A two-helix minibinder against a FliG C-terminal domain protein

The starting design is a 68-residue minibinder made of two helices joined by a loop. It lies with both helices against its target, a flagellar motor switch protein FliG C-terminal domain-containing protein from unclassified Rhodospirillales. All structures and binding effects described here come from computer modelling, and none is measured.

Target sequence: MDVSVNKTGQNTYVVALGEKRAVLNDKDMKKLLRQVVETLLPDVIKLAPRPEDLPFRLKHANIVGVQTFLKSVDHAELVVFLKATEKDGPLQKKMQGAMDPASRKAMTEDLAQLAKAEQPPAMVERAFKNLTLKLNELEASGVIAYDT

Starting design: SEEIIEIIRERLFLLRLRARKLIKRNEAAGGEEDEAYEDELLKILIIIMILEAILEELEEEAEEEEQQ

Structure prediction before any mutation:
Amino acid sequence: MDVSVNKTGQNTYVVALGEKRAVLNDKDMKKLLRQVVETLLPDVIKLAPRPEDLPFRLKHANIVGVQTFLKSVDHAELVVFLKATEKDGPLQKKMQGAMDPASRKAMTEDLAQLAKAEQPPAMVERAFKNLTLKLNELEASGVIAYDT
Amino acid sequence: SEEIIEIIRERLFLLRLRARKLIKRNEAAGGEEDEAYEDELLKILIIIMILEAILEELEEEAEEEEQQ
């Protein structure tokens, strides 16, 4: 079906859908566009942080907030997350740099052990989910803030 | 192409973050309708929609290459 939109006056637009036509003003056009976006991308309106965004959130977060996050989370899940994201050099550098020396040593040893084992996808998903829930708590309390 | 996909994913994250901040600011101000707020939010949502469509296309191409 052919679709077109043409401005035909100062506050007048013609939307054509095949042979059917509608005449809209500026407000009507904005309402239409908002409805199209909400219909095509229903999840975009919720704008909730997604587990797959976790690396980006941590890389853009304030360093003191990241230090608090690292002390607040389950160590085993953190090891799973860091192994799953091992190719992300900037993330690895920031996370390990935010750890105290003892925690960094423990993490390095645990990551070396995982190099010999496969991690089930469900375990990785759970780690991302649980770490995301903790990060959400810290963001809500103001401990985590992002660069703007 | 994986590098481009990651760049788009990061841009989407930043846009969603901006949208959430804008919504929170409007709620703190009483949630009253404000034309400037509505226009800015609409622009961000449109860009998110476009980038998600581009990302979906790129991810499909990457999957097809992987299956060859």
């Amino acid at each position: 079906m052919d679709v077109s939109v043409n401005k035909t006056g100062q506050n007048t637009y013609v939307v054509a859908l095949g042979e059917k036509r509608a005449v809209l003003n500026d407000k009507d056009m904005k309402k239409l566009l908002r409805q199209v976006v909400e219909t095509l991308l229903p999840d975009v309106i919720k704008l909730a942080p997604r587990p797959e965004d976790l690396p980006f959130r941590l890389k853009h977060a304030n360093i003191v907030g990241v230090q608090t996050f690292l002390k607040s989370v389950d160590h085993a899940e953190l090891v799973v997350f860091l192994k799953a994201t091992e190719k992300d050099g900037p993330l690895q550098k920031k996370m390990q740099g935010a750890m105290d020396p003892a925690s960094r040593k423990a993490m390095t040893e645990d990551l070396a052990q995982l190099a010999k084992a496969e991690q089930p996808p469900a375990m990785v998903e759970r780690a991302f989910k649980n770490l995301t829930l903790k990060l959400n708590e810290l963001e809500a309390s103001g401990v985590i803030a992002y660069d703007t | 192409s994986e590098e481009i996909i990651e760049i788009i994913r990061e841009r989407l994250f930043l846009l969603r973050l901006r949208a959430r901040k804008l919504i929170k600011r409007n709620e703190a101000a009483g949630g009253e309708e404000d034309e400037a707020y509505e226009d800015e939010l609409l622009k961000i949502l449109i860009i998110i929609m476009i980038l998600e469509a581009i990302l979906e296309e790129l991810e499909e191409e990457a999957e097809e290459e992987e299956q060859q």

The binder's first helix rests on the target's D53, F56, R57 and H60, and on loop residues L47, P49 and Y146. Its second helix covers a hydrophobic stretch formed by the target's L33, V37, L41, V44 and I45, with salt bridges to the target's K30 and R34 alongside. Each round makes one mutation in the best design so far and is compared with that design.

Round 1 changes M to A at position 49, in the binder's second helix, where the methionine packs against the target's V37 and L41. The mutant is predicted to bind much better. The alanine only grazes the target's L41 and V44, but elsewhere the binder's D39 now packs against target K30 and its E52 forms a salt bridge with target R50. The methionine may have been too bulky, so that trimming it lets the helix settle more closely. A49 is carried forward.

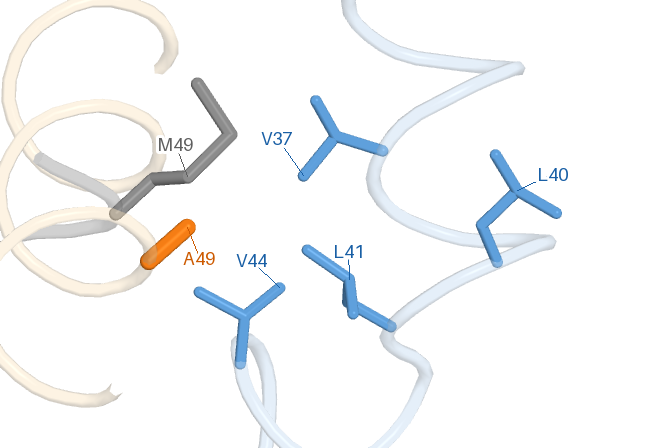
M to A at position 49 near the target's V37, L40, L41 and V44, with the old side chain in gray, the new one in orange and target residues in blue. Here and below, any dashes link polar atoms that lie close in one sampled model; the description keeps to bonds found in a majority of the models.

Round 2 tries L to I at position 17, a first-helix site that leans on the target's Y146. The modelled interaction gets much weaker. Isoleucine still touches Y146 and also reaches the target's T148, so the contacts do not explain the loss. One possibility is that a side chain branching next to the backbone fits the space and the helix less well. L17 stays.

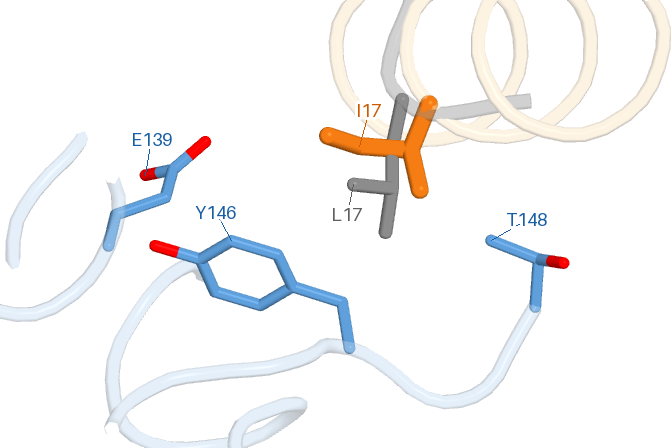
L to I at position 17, with the target's E139, Y146 and T148.

In round 3 the mutation is F to L at position 13. This first-helix phenylalanine sits among the target's D53, F56, R57, H60 and Y146. The change is expected to reduce affinity sharply. The model cannot place the mutant reliably, so there are no new contacts to read. Leucine probably lacks the broad, flat surface needed to span this site, and the phenylalanine is kept.

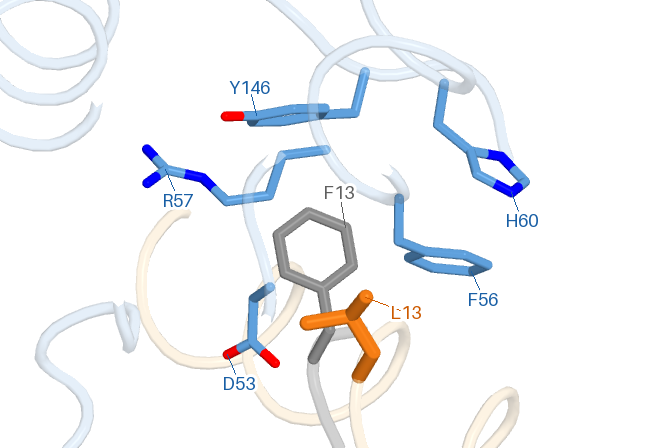
F to L at position 13, with the target's D53, F56, R57, H60 and Y146.

Round 4 puts in L to F at position 42, where the second helix meets the target's K30, L33 and R34. This design is predicted to bind far worse. Of those partners the phenylalanine retains only L33, and the binder's D39 and L41 stop packing against target K30 and R34, respectively. The rigid ring seems to fit poorly and to disturb its neighbours, so L42 remains.

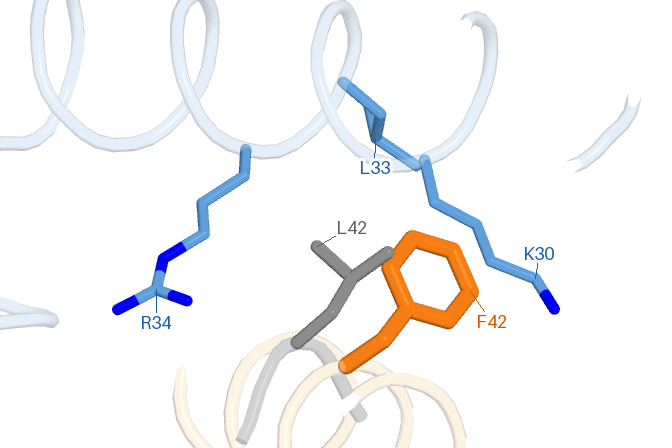
L to F at position 42, with the target's K30, L33 and R34.

Round 5 takes R to I at position 20. From the first helix, the arginine hydrogen-bonds to the backbone of the target's L47 and lies against both L47 and P49. Predicted affinity falls steeply. Isoleucine still touches L47, but it loses P49 and has no side-chain group that can donate a hydrogen bond. The target loop appears to need arginine's reach and polar tip, and R20 is retained.

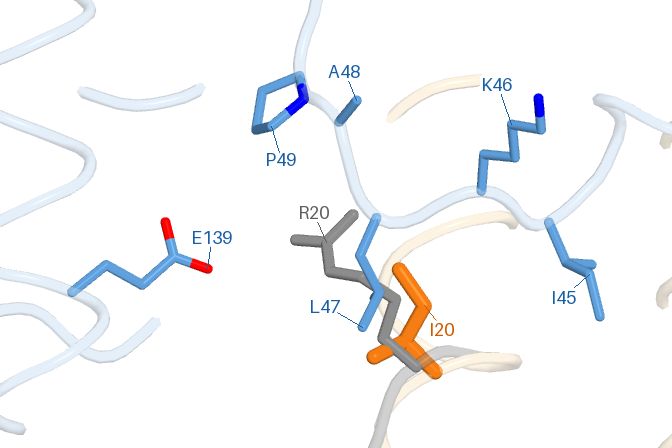
R to I at position 20, with the target's I45 to P49 stretch and E139.

Round 6 tests R to M at position 16, one helical turn away. This arginine rests on the target's L47 and lies close to the like-charged target R50. The modelled interaction becomes much weaker. Methionine keeps the L47 contact and removes the charge pairing, and the binder's K21 gains a hydrogen bond to target T148. However, the binder's R20 loses its backbone hydrogen bond and its contact with target P49, while the binder's L41 leaves target R34. R16 may help hold this region in place despite the nearby positive charge, and it stays.

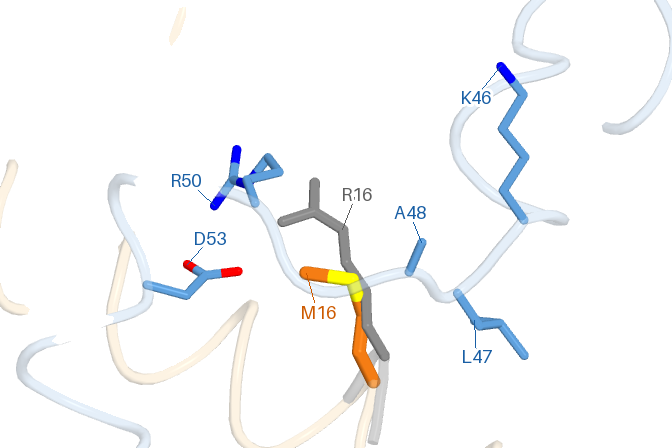
R to M at position 16, with the target's K46, L47, A48, R50 and D53.

For round 7, the mutation is D to E at position 39, a second-helix aspartate that both packs against the target's K30 and forms a salt bridge with it. The mutant is predicted to bind worse. Glutamate preserves the salt bridge but loses the packing, and new links from binder K21 to target T148 and from binder E33 to target K31 do not make up the difference. The longer side chain probably sits less snugly against the lysine. The aspartate is kept.

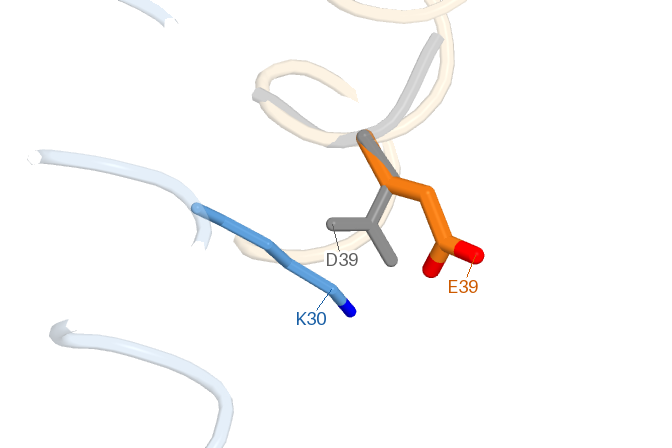
D to E at position 39, with the target's K30.

Round 8 introduces L to Q at position 45, where the second-helix leucine touches the target's V44. This is expected to reduce affinity greatly. No dependable binding arrangement emerges for the mutant. A likely cause is that a polar amide gives up water without finding good partners on this hydrophobic patch. L45 stays.

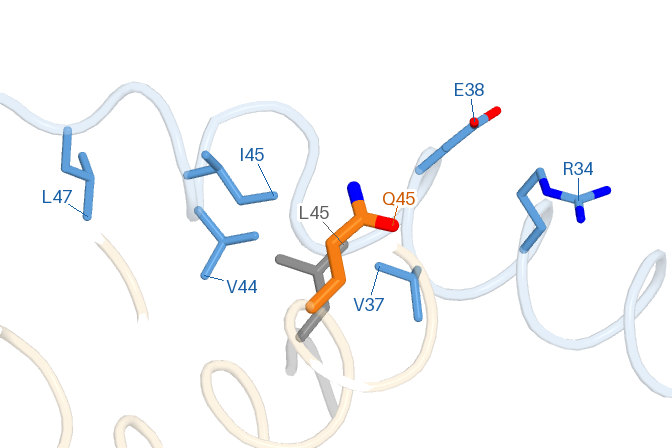
L to Q at position 45, with the target's R34, V37, E38, V44, I45 and L47.

Round 9 makes the change F to W at position 13, the ring surrounded by the target's D53, F56, R57, H60 and Y146. The modelled interaction gets stronger. Tryptophan keeps all of these partners and extends to the target's T148, although the binder's L14 comes away from target H60. The larger ring system probably fills the site more completely, which agrees with the poor prediction for leucine. W13 joins A49 in the best design so far.

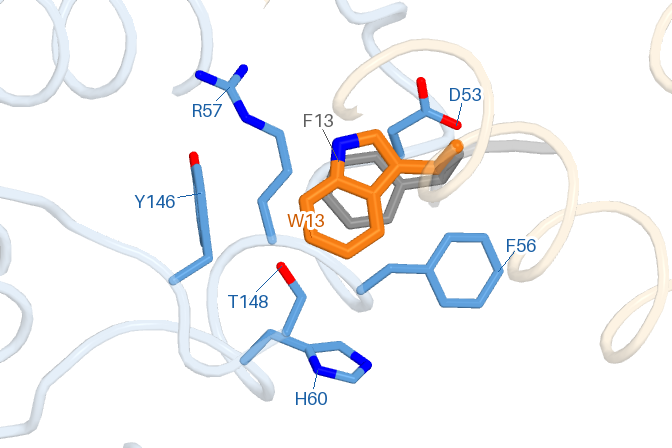
F to W at position 13, with the target's D53, F56, R57, H60, Y146 and T148.

Round 10 follows with W to Y at position 13, where the tryptophan spans the target's D53, F56, R57, H60, Y146 and T148. The tyrosine version is predicted to bind worse. It holds D53, F56 and R57 but no longer reaches the rest. Nearby, the binder's L14 moves from target T148 to H60, its K21 picks up target Y146 and T148, and its R20 loses a salt bridge with target E139. Being aromatic is apparently only part of the requirement, with the breadth and shape of the ring also counting. W13 is retained.

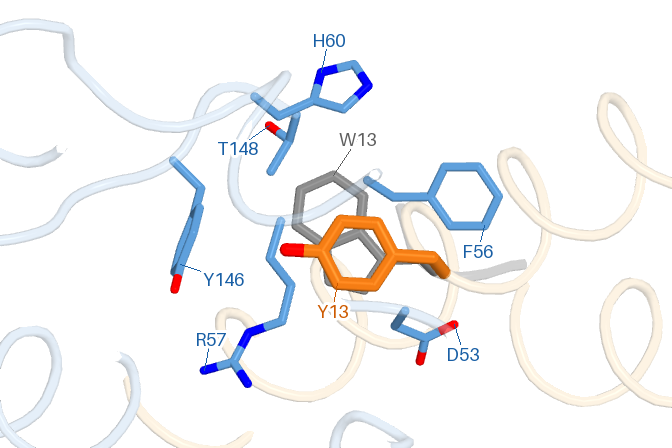
W to Y at position 13, with the target's D53, F56, R57, H60, Y146 and T148.

Round 11 tries E to Y at position 6, near the start of the first helix, where the glutamate just brushes the target's F56. Predicted binding is about the same. Tyrosine packs against the target's P55, F56 and D88 and hydrogen-bonds to D88, and the binder shifts. Its E10 gains a salt bridge with target K59 but also approaches the like-charged D88. Meanwhile binder L14 leaves target T148, binder A19 leaves target L47, and binder R20 loses its backbone hydrogen bond. The gains and losses seem to cancel, and the mutation is not carried forward.

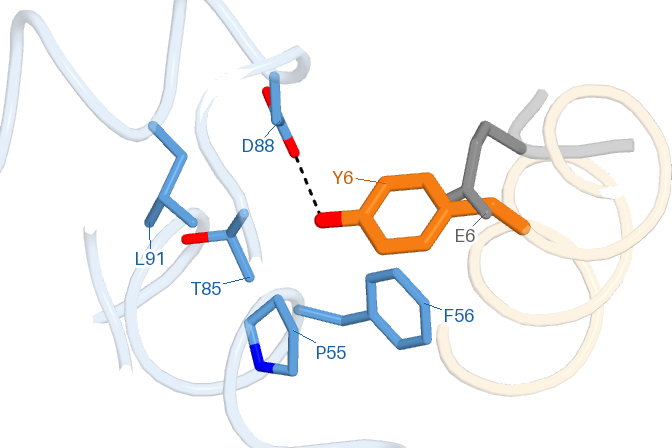
E to Y at position 6, with the target's P55, F56, T85, D88 and L91.

Round 12 changes L to E at position 45, whose leucine now lies against the target's V44 and I45. The modelled interaction weakens greatly. Glutamate gives up both contacts and forms a salt bridge with the target's R34, close to the like-charged target E38. The binder's E38 gains a backbone hydrogen bond with target R34, while the binder's L41 loses its packing there. Together with the glutamine result, this suggests that polar contacts cannot replace hydrophobic packing at this site. The leucine remains.

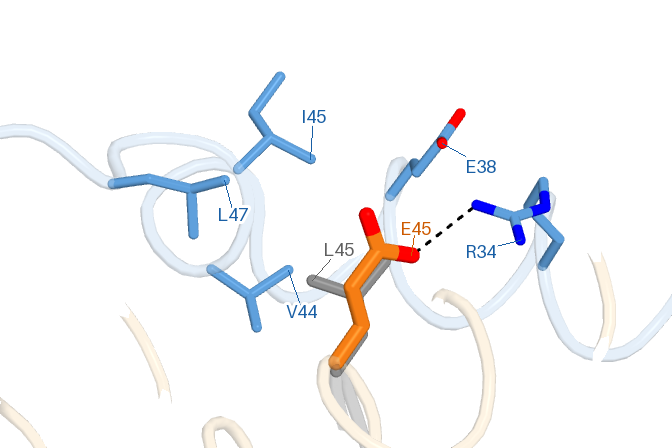
L to E at position 45, with the target's R34, E38, V44, I45 and L47.

In round 13 the mutation is R to K at position 9, a first-helix residue lying on the target's F56. Affinity is expected to stay much as it was. Lysine makes the same contact, so either long side chain can probably cover the ring. With no clear gain, R9 is kept.

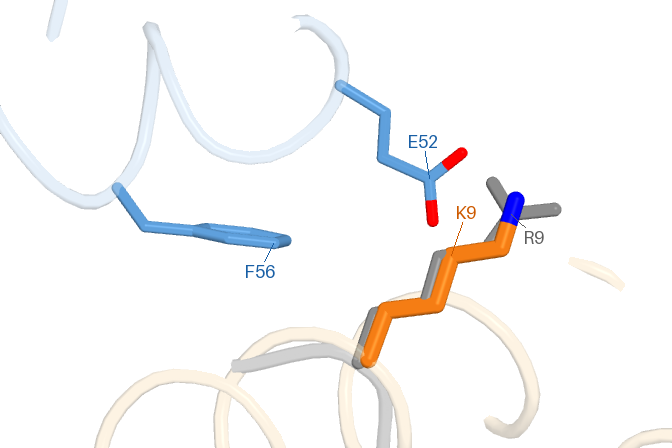
R to K at position 9, with the target's E52 and F56.

Round 14 tests E to Q at position 66, near the binder's C terminus, which has no lasting contact with the target. The modelled interaction is essentially unchanged. Glutamine also stays clear of the target, so the lost charge is probably too distant to matter. E66 stays.

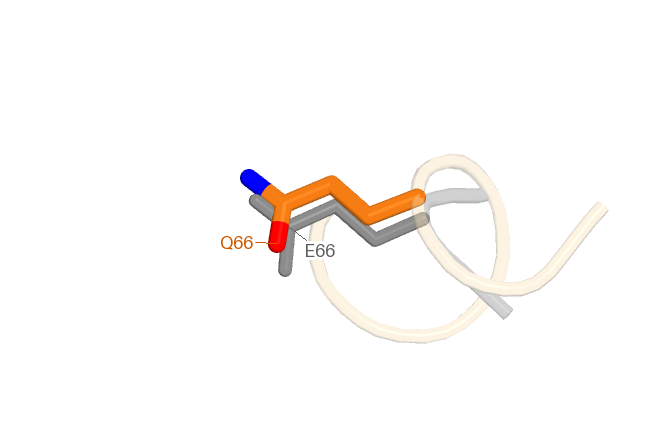
E to Q at position 66, with no target residue close enough to be drawn.

Round 15 takes L to A at position 58, a second-helix site that does not steadily touch the target. The mutant is predicted to bind about equally well. Alanine makes no regular contact either, and the leucine's bulk seems unnecessary for the modelled interface. The mutation is not adopted.

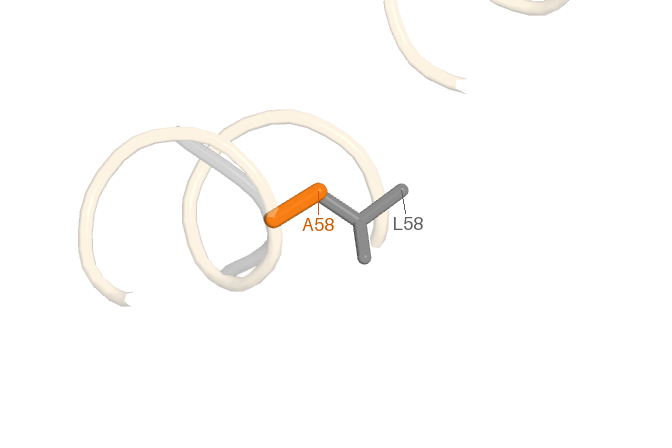
L to A at position 58, with no target residue near enough to show.

Round 16 puts in A to I at position 53, also on the second helix and without a consistent partner on the target. Predicted affinity hardly moves. The larger side chain still finds no partner, which probably explains why the added hydrophobic surface brings nothing. The binder keeps A53.

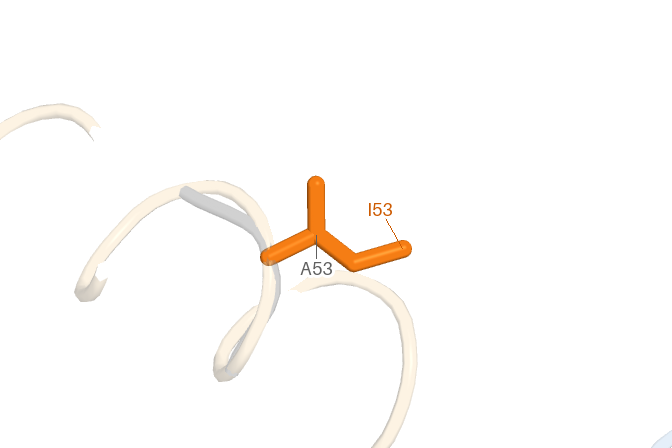
A to I at position 53, with no target residue within drawing range.

Round 17 tries D to T at position 39, the aspartate that rests on the target's K30 and pairs with its charge. The modelled interaction stays at about the same strength. Threonine hydrogen-bonds to K30, and the binder's E35 takes over the salt bridge. Considered alongside the glutamate result, this suggests that a short polar side chain matters more here than a negative charge, at least when a neighbour can supply one. D39 is retained.

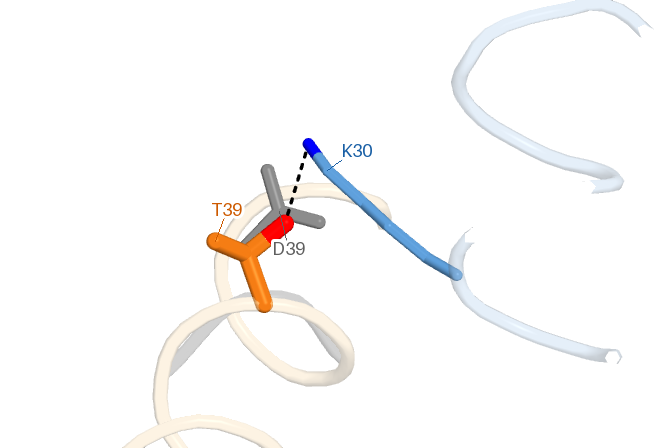
D to T at position 39, with the target's K30.

Round 18 changes E to D at position 10. This first-helix glutamate packs against the target's F56 and hydrogen-bonds to its H60. The mutant is predicted to bind much worse. Aspartate keeps both interactions, and the binder's L14 moves from target T148 to H60, so the contacts hardly account for so large a drop. The shorter side chain may have to pull the helix out of position to reach the histidine. E10 stays.

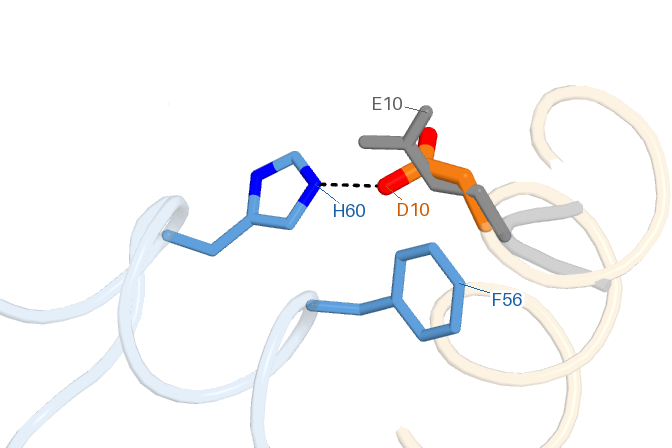
E to D at position 10, with the target's F56 and H60.

Round 19 makes the change I to V at position 46, where the second helix touches the target's L33. Little change in affinity is expected. Valine still packs against L33, so the slightly smaller hydrophobic side chain appears sufficient. The isoleucine is kept.

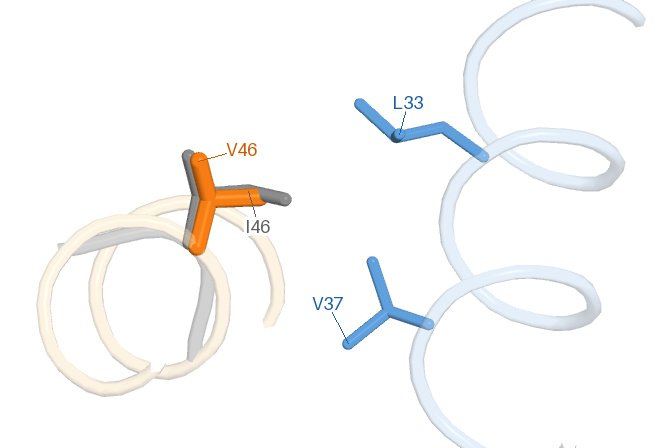
I to V at position 46, with the target's L33 and V37.

The best design overall carries M to A at position 49 and F to W at position 13. It is predicted to bind much better than the starting design, and its interface is modelled with confidence.

Final design: SEEIIEIIRERLWLLRLRARKLIKRNEAAGGEEDEAYEDELLKILIIIAILEAILEELEEEAEEEEQQ

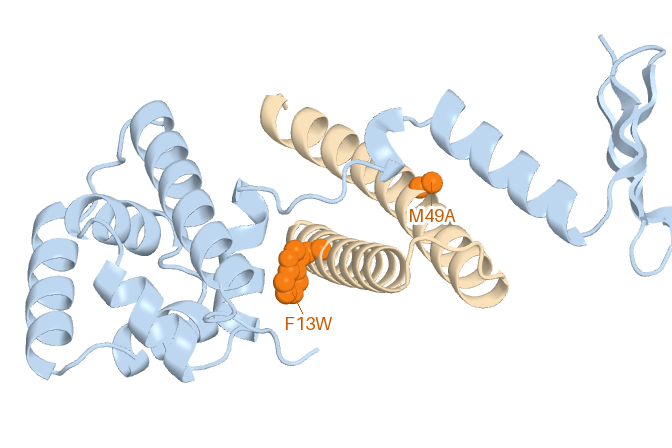
The whole final complex, with the target in pale blue, the binder in pale orange and the side chains that differ from the start as orange spheres.

On the binder's first helix, the predictions favor a broad aromatic side chain at position 13, with tryptophan the best of those tried, reaching from the target's F56 and H60 to Y146 and T148. Around it they favor glutamate at 10 for the target's F56 and H60, leucine at 17 against target Y146, and arginines at 16 and 20 along the target's L47 loop. Position 9 accepts arginine or lysine.

On the second helix, the predictions favor leucine at 42 against the target's K30, L33 and R34, leucine at 45 against target V44 and I45, and a small residue, alanine, at 49. Isoleucine or valine serves at 46, and a short polar residue, aspartate or threonine, suits 39 beside target K30. The changes tried at binder positions 6, 53, 58 and 66 make little predicted difference.

The predictions argue against polar or charged side chains at binder position 45, a bulky ring at 42, loss of the ring at 13, and hydrophobic replacements for the arginines at 16 and 20. They also warn that close chemical relatives are not always interchangeable at this interface, since aspartate at 10, isoleucine at 17 and glutamate at 39 all weaken the modelled interaction.